Reshaping a nanobody against the ParE toxin

Our starting design was a 122-residue nanobody whose binding loops lay across a helical face of ParE, the toxin of a type II toxin-antitoxin system from an unclassified Butyrivibrio. All structures and binding effects here were predicted by computation, and none is an experimental finding.

The target sequence: MNVFEVKATTQAEEQIREIAYHISVTLQAPDAAAAMLDDLDEAFETISKNPERQFLVEEEPWHSEGVRKIKVKNYLVYFWIDIEHAAVQVTGVCYAKRDQKKFLSKMDLH

The starting nanobody: QVQLQESGGGLVQAGGSLRLSCAASGTFGIIRSMGWYRQAPGKERELVAGIASISRTNYADSVKGRFTISRDNAKNTVYLQMNSLKPEDTAVYYCAVRVFDFDSPPPENIYWGQGTQVTVSS

Predicted structure:
Amino acid sequence: MNVFEVKATTQAEEQIREIAYHISVTLQAPDAAAAMLDDLDEAFETISKNPERQFLVEEEPWHSEGVRKIKVKNYLVYFWIDIEHAAVQVTGVCYAKRDQKKFLSKMDLH
Amino acid sequence: QVQLQESGGGLVQAGGSLRLSCAASGTFGIIRSMGWYRQAPGKERELVAGIASISRTNYADSVKGRFTISRDNAKNTVYLQMNSLKPEDTAVYYCAVRVFDFDSPPPENIYWGQGTQVTVSS
Repeated sequence: MNVFEVKATTQAEEQIREIAYHISVTLQAPDAAAAMLDDLDEAFETISKNPERQFLVEEEPWHSEGVRKIKVKNYLVYFWIDIEHAAVQVTGVCYAKRDQKKFLSKMDLH
Repeated sequence: QVQLQESGGGLVQAGGSLRLSCAASGTFGIIRSMGWYRQAPGKERELVAGIASISRTNYADSVKGRFTISRDNAKNTVYLQMNSLKPEDTAVYYCAVRVFDFDSPPPENIYWGQGTQVTVSS
């Protein structure tokens, strides 16, 4: 079975930390923050094993760059598959109801 | 940093019970899970039971139905109630706490207790 290493860009890591901090500290809901992190871990396991089964982003240039997305409850996780390194590069994590075109326009791929 | 204080180990006859406790203190981010691992002589450390912040639990197959993990969120304390103990449960039991640290790359860290001996005699 091909298992891809899941990596995250600095930007994606910061986005996860920001979301977790907001839920845990600003909303005073640390258990909900822990649950969100658990949901993300489950999604990372899914894309580690079956990254090609996730839908490509329709918008260019991300479609042509091979950027894919997976929905995790209220969040979207964006990633692409680095075949040469047997890795999945997570490039963005955001609230699903956010303006996705605006989010993608600022997303770092590396 | 996170400090872990374990208690409750000891010697017990087969069929007996023990309750382990582990209190987490110090400065830390988000506690993702707390749990118990064990290591018998000559064996690798193995998960016994874990509990996440929302009270999701998981158990090693060898202890299901006999051991119960629980936690007190106000005290950041995890407990392991061990019933129907068997000689094969003899091991050093380690408390572990998985933490998401806001400032650490990688943000995930596991903190370990020093261990408490559990010995189950026939």

We number residues sequentially along each chain, without an antibody scheme. In the binder's CDR1, Ile30 rested on target Ala20, Ser24 and Ala34. Nearby, Arg32 lay against target Leu37, hydrogen-bonded to its backbone and formed salt bridges with Asp38 and Asp41. In CDR2, Ile54 touched target Ala35. In CDR3, Arg98 paired with target Asp41, Phe100 covered target Ile16, Arg17 and Leu37, and Phe102 met target Ala20, Tyr21 and Val25. Each step made substitutions in the best binder so far, which we call the parent.

We began with Ile31→Pro + Phe100→Leu, which was expected to weaken binding greatly. Ile31 had only grazed target Ala34, while Phe100 had covered a largely nonpolar patch. The variant could not be placed reliably on the target, and either a constrained loop or the lost ring might have been responsible.

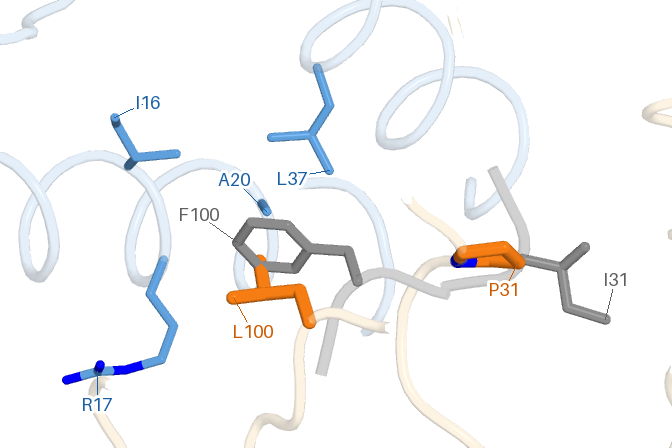
Ile31→Pro + Phe100→Leu, with old side chains in gray, new ones in orange, and target Ile16, Arg17, Ala20 and Leu37 in blue. Here and below, any dashes link polar atoms that lie close in one sampled model; the text counts only contacts that most of the models share.

Ala52→Tyr + Phe100→Trp lowered predicted affinity. Tryptophan kept the phenylalanine's partners and added target Ala20, whereas Tyr52 found no lasting contact. Binder Arg32 lost its hydrogen bond and Arg98 its salt bridge, so the added bulk may have shifted the fit.

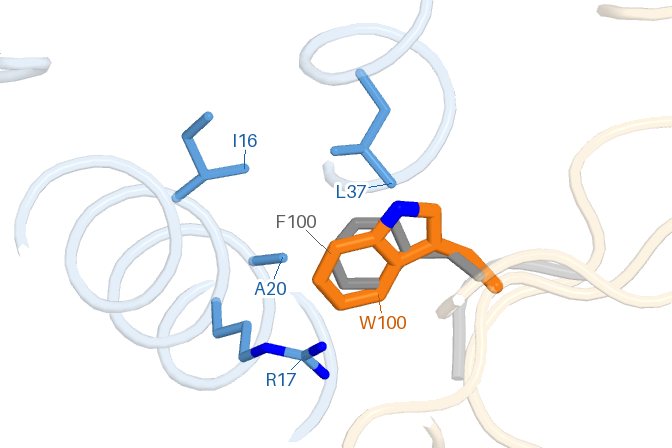
Phe100→Trp beside target Ile16, Arg17, Ala20 and Leu37.

The Ser55→Tyr + Phe100→Leu variant was modelled as a far worse binder than the parent. Ser55 had no regular partner to lose, yet no dependable complex emerged. Leu100 had now appeared in two large setbacks, which made it a suspect, although it was never tested alone.

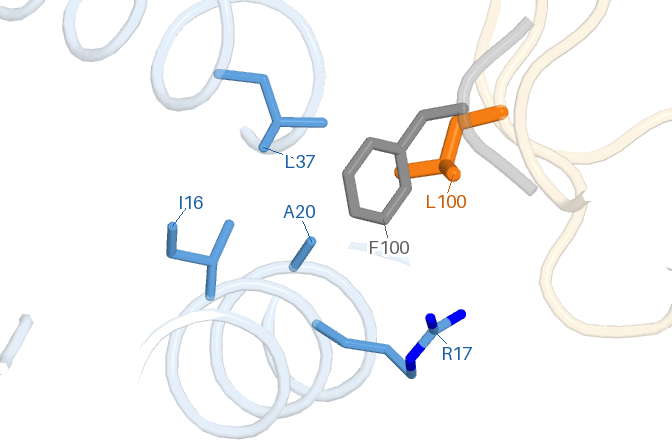
Phe100→Leu with target Ile16, Arg17, Ala20 and Leu37.

Arg56→Ser + Phe102→Met was predicted to weaken binding sharply. Arg56 had sat near target Lys73, another positive charge, but any relief from removing it came together with losing the ring beside target Tyr21. The binder's placement became uncertain, and the two effects could not be separated.

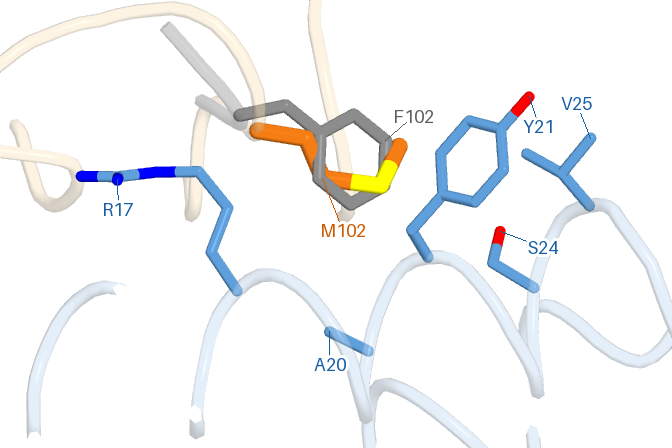
Phe102→Met among target Arg17, Ala20, Tyr21, Ser24 and Val25.

Phe102→Val, on its own, cut computed affinity severely and left no convincing arrangement on the target. Valine is hydrophobic but short and branched, and it probably could not span target Ala20, Tyr21 and Val25 as the ring had.

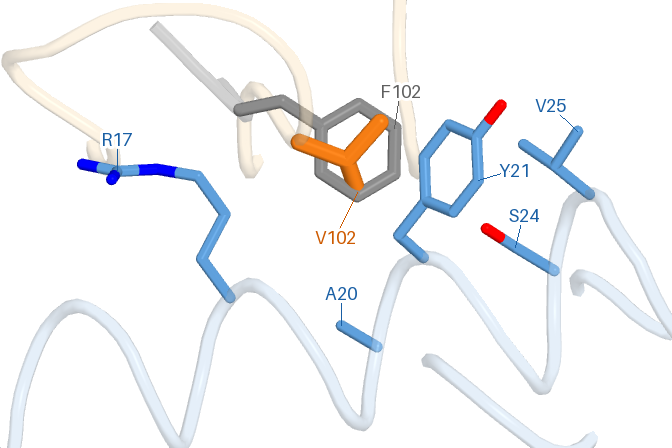
Phe102→Val among target Arg17, Ala20, Tyr21, Ser24 and Val25.

The Phe102→Tyr variant came out as a worse predicted binder than the parent. Its ring still met target Tyr21 and Val25, and it gained a hydrogen bond to Ser24 while leaving Ala20. Binder Arg32 also lost its bond to the target backbone. The new hydrogen bond apparently did not pay for the altered fit.

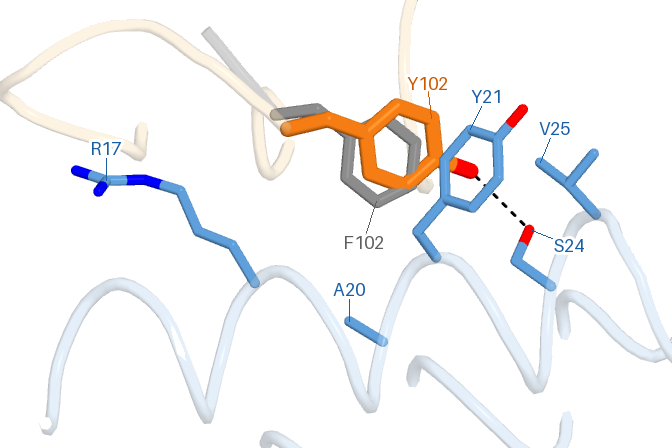
Phe102→Tyr among target Arg17, Ala20, Tyr21, Ser24 and Val25.

Phe100→Tyr was expected to improve binding, and this variant became the parent. Tyrosine stayed against target Arg17 and Leu37 but left Ile16, and binder Phe102 drew away from target Val25. These contacts did not explain the gain, though a hydroxyl can suit a partly exposed site.

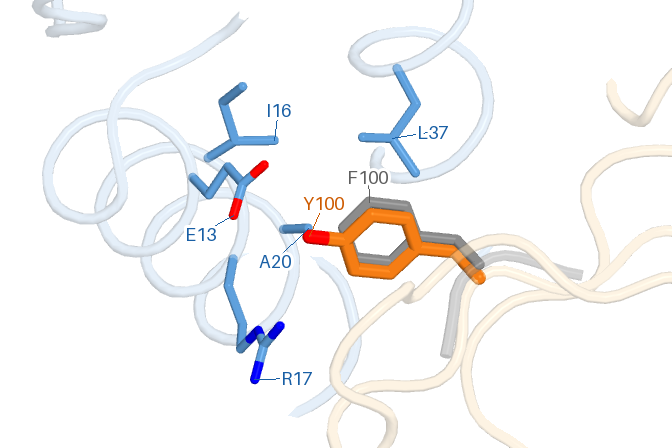
Phe100→Tyr with target Glu13, Ile16, Arg17, Ala20 and Leu37.

Arg32→His lowered modelled affinity steeply, with no trustworthy placement of the binder. Arginine had reached both Asp38 and Asp41 on the target. Histidine is shorter and mostly neutral, so it probably could not replace those salt bridges.

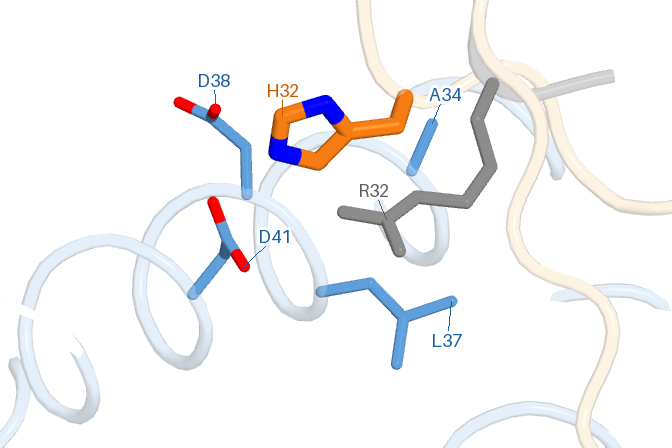
Arg32→His facing target Ala34, Leu37, Asp38 and Asp41.

The Ile30→Thr variant was computed to bind far worse than the parent, and its position on the target was unresolved. Isoleucine had nestled among target Ala20, Ser24, Ala33 and Ala34. A smaller, polar side chain was likely a poor match for that alanine-rich surface.

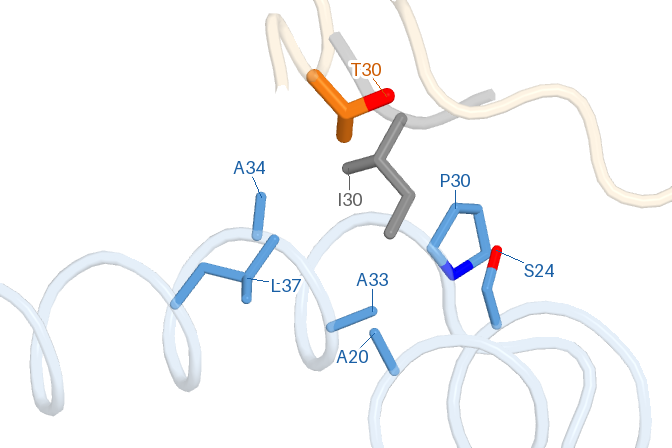
Ile30→Thr amid target Ala20, Ser24, Pro30, Ala33, Ala34 and Leu37.

Ala52→Lys + Asp101→Asn was predicted to strengthen binding, and both substitutions were carried forward. Lys52 only brushed target Asp38, as alanine had, and position 101 had no persistent contact before or after. Both changes made the binder more positive, which may have suited this acidic face.

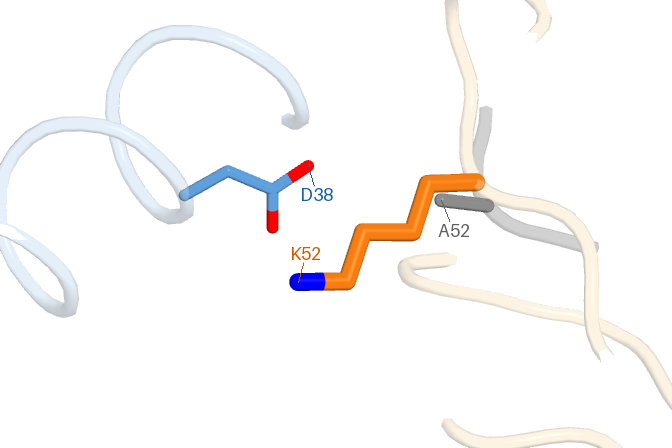
Ala52→Lys near target Asp38.

Phe28→Ser + Glu108→Asn raised computed affinity and gave us the next parent. Neither position engaged the target consistently in either form, so direct contacts offered no explanation. Loop shape or the removal of another negative charge might have contributed.

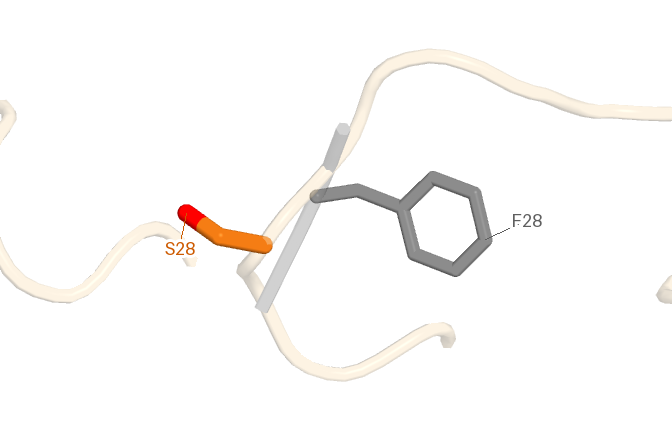
Phe28→Ser, with no target residue close enough to draw.

Arg32→His, tried on this newer parent, gave a worse predicted binder. This time histidine settled against target Ala34, Leu37 and Asp38 and hydrogen-bonded to Asp38. The salt bridges were gone, however, and binder Ser53 and Asn73 lost their hold on target Asp31. Fresh contacts nearby seemed insufficient to compensate.

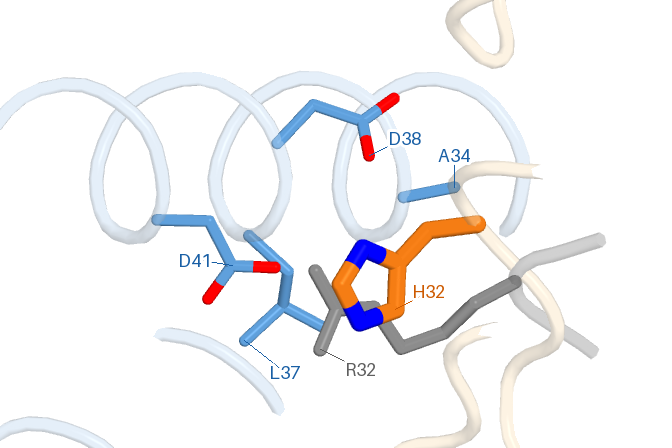
Arg32→His with target Ala34, Leu37, Asp38 and Asp41.

Arg32→Tyr + Phe102→Asn was expected to weaken binding drastically, and no reliable complex was found. The pair removed both the charge facing the target's aspartates and the ring on its nonpolar patch. Each position had already proved sensitive alone, so both may have mattered.

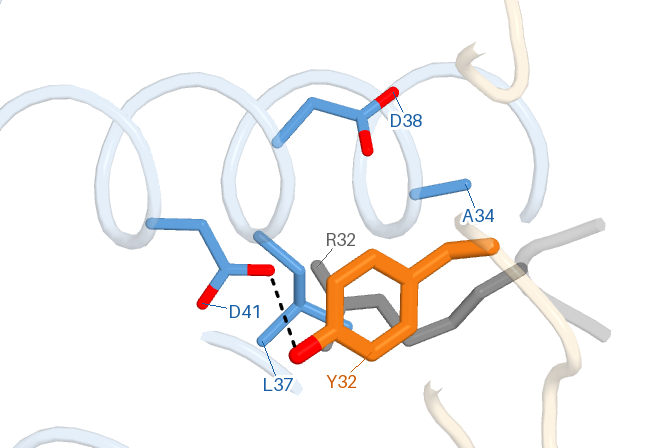
Arg32→Tyr facing target Ala34, Leu37, Asp38 and Asp41.

Tyr100→Arg reduced predicted affinity by a large margin. Arginine kept the contact with target Leu37 and even formed a salt bridge with Glu13, while binder Ser53 traded its packing against target Asp31 for a hydrogen bond to Asp38. Perhaps losing the ring, or bringing positive charge near target Arg17, outweighed those gains.

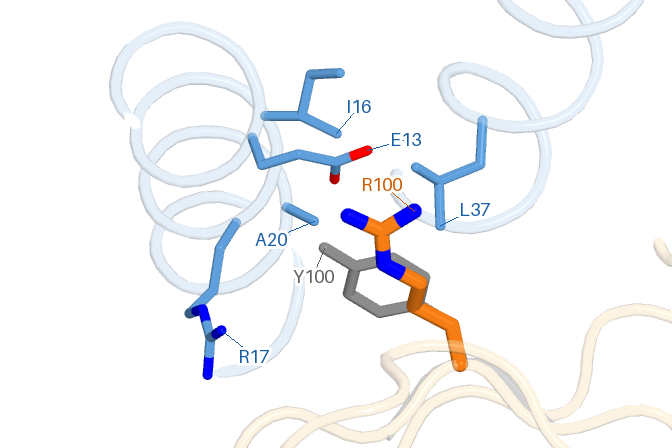
Tyr100→Arg with target Glu13, Ile16, Arg17, Ala20 and Leu37.

The Arg32→His + Pro107→Lys variant was modelled as a much worse binder than the parent. Histidine again offered target Asp38 a hydrogen bond in place of the salt bridges. Position 107 had no stable contact either way, but the drop exceeded that for histidine alone on this parent, suggesting that proline helped shape CDR3.

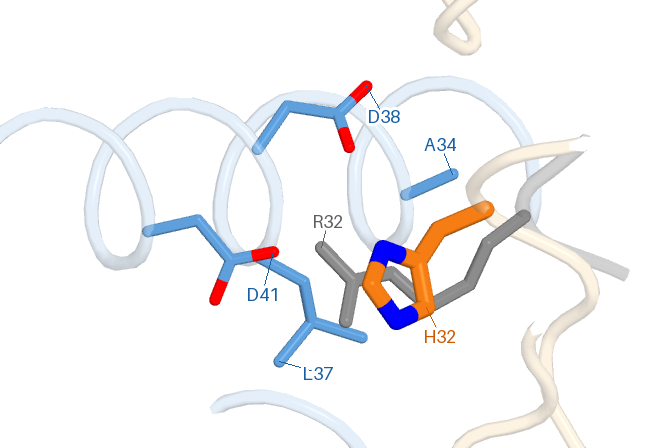
Arg32→His beside target Ala34, Leu37, Asp38 and Asp41.

Lys52→Thr was expected to leave binding about as it was, so the parent stayed. Lysine had by now come to rest against target Asp38, which threonine only skimmed, and binder Phe102 regained a backbone hydrogen bond to target Arg17. A positive charge at position 52 therefore seemed dispensable.

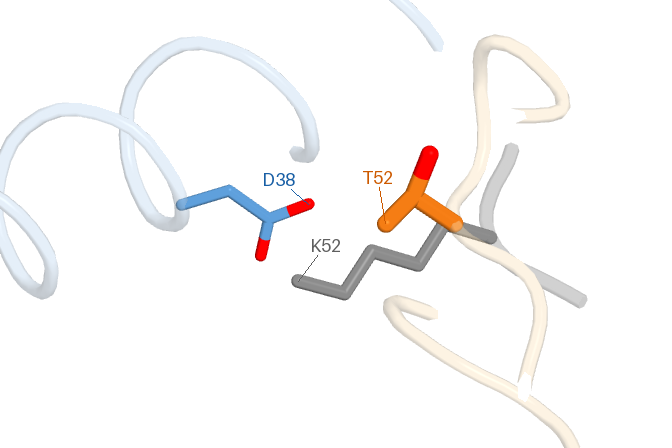
Lys52→Thr near target Asp38.

The best design overall carried Phe28→Ser + Ala52→Lys + Phe100→Tyr + Asp101→Asn + Glu108→Asn. It was predicted to bind far better than the starting nanobody, with a confidently modelled interface.

Its sequence: QVQLQESGGGLVQAGGSLRLSCAASGTSGIIRSMGWYRQAPGKERELVAGIKSISRTNYADSVKGRFTISRDNAKNTVYLQMNSLKPEDTAVYYCAVRVYNFDSPPPNNIYWGQGTQVTVSS

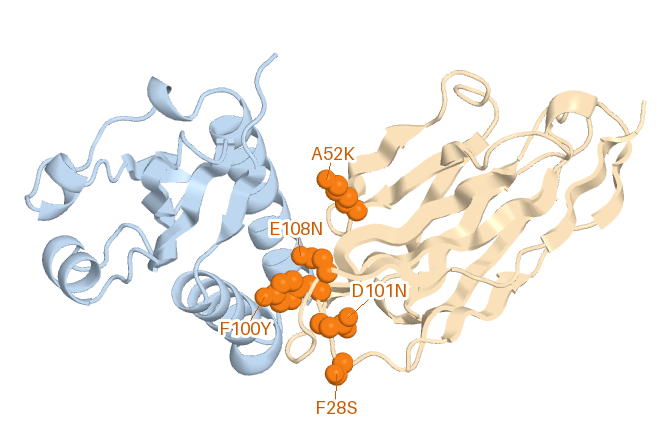
The whole final complex, with the target in pale blue, the binder in pale orange and the side chains that differ from the start as orange spheres.

So what did this target want from a binder? The predictions favored arginine at binder position 32, long and charged enough to engage target Asp38 and Asp41, and hydrophobic isoleucine at 30, against target Ser24, Ala33 and Ala34. They favored aromatic rings in CDR3, with tyrosine at 100 over target Leu37 and phenylalanine at 102 on target Ala20, Tyr21 and Val25. Around this core, binder Ile54 met target Ala35, and binder Ser53 and framework Asn73 hydrogen-bonded to target Asp31, although those supporting positions were never varied.

At the margins, the predictions favored a pair of steps that each removed an acidic CDR3 residue alongside another change, and they accepted either lysine or threonine at 52. They argued against making position 30 smaller and polar, giving up the charge at 32, losing either ring or adding a hydroxyl at 102, even when a substitution brought a new hydrogen bond or salt bridge.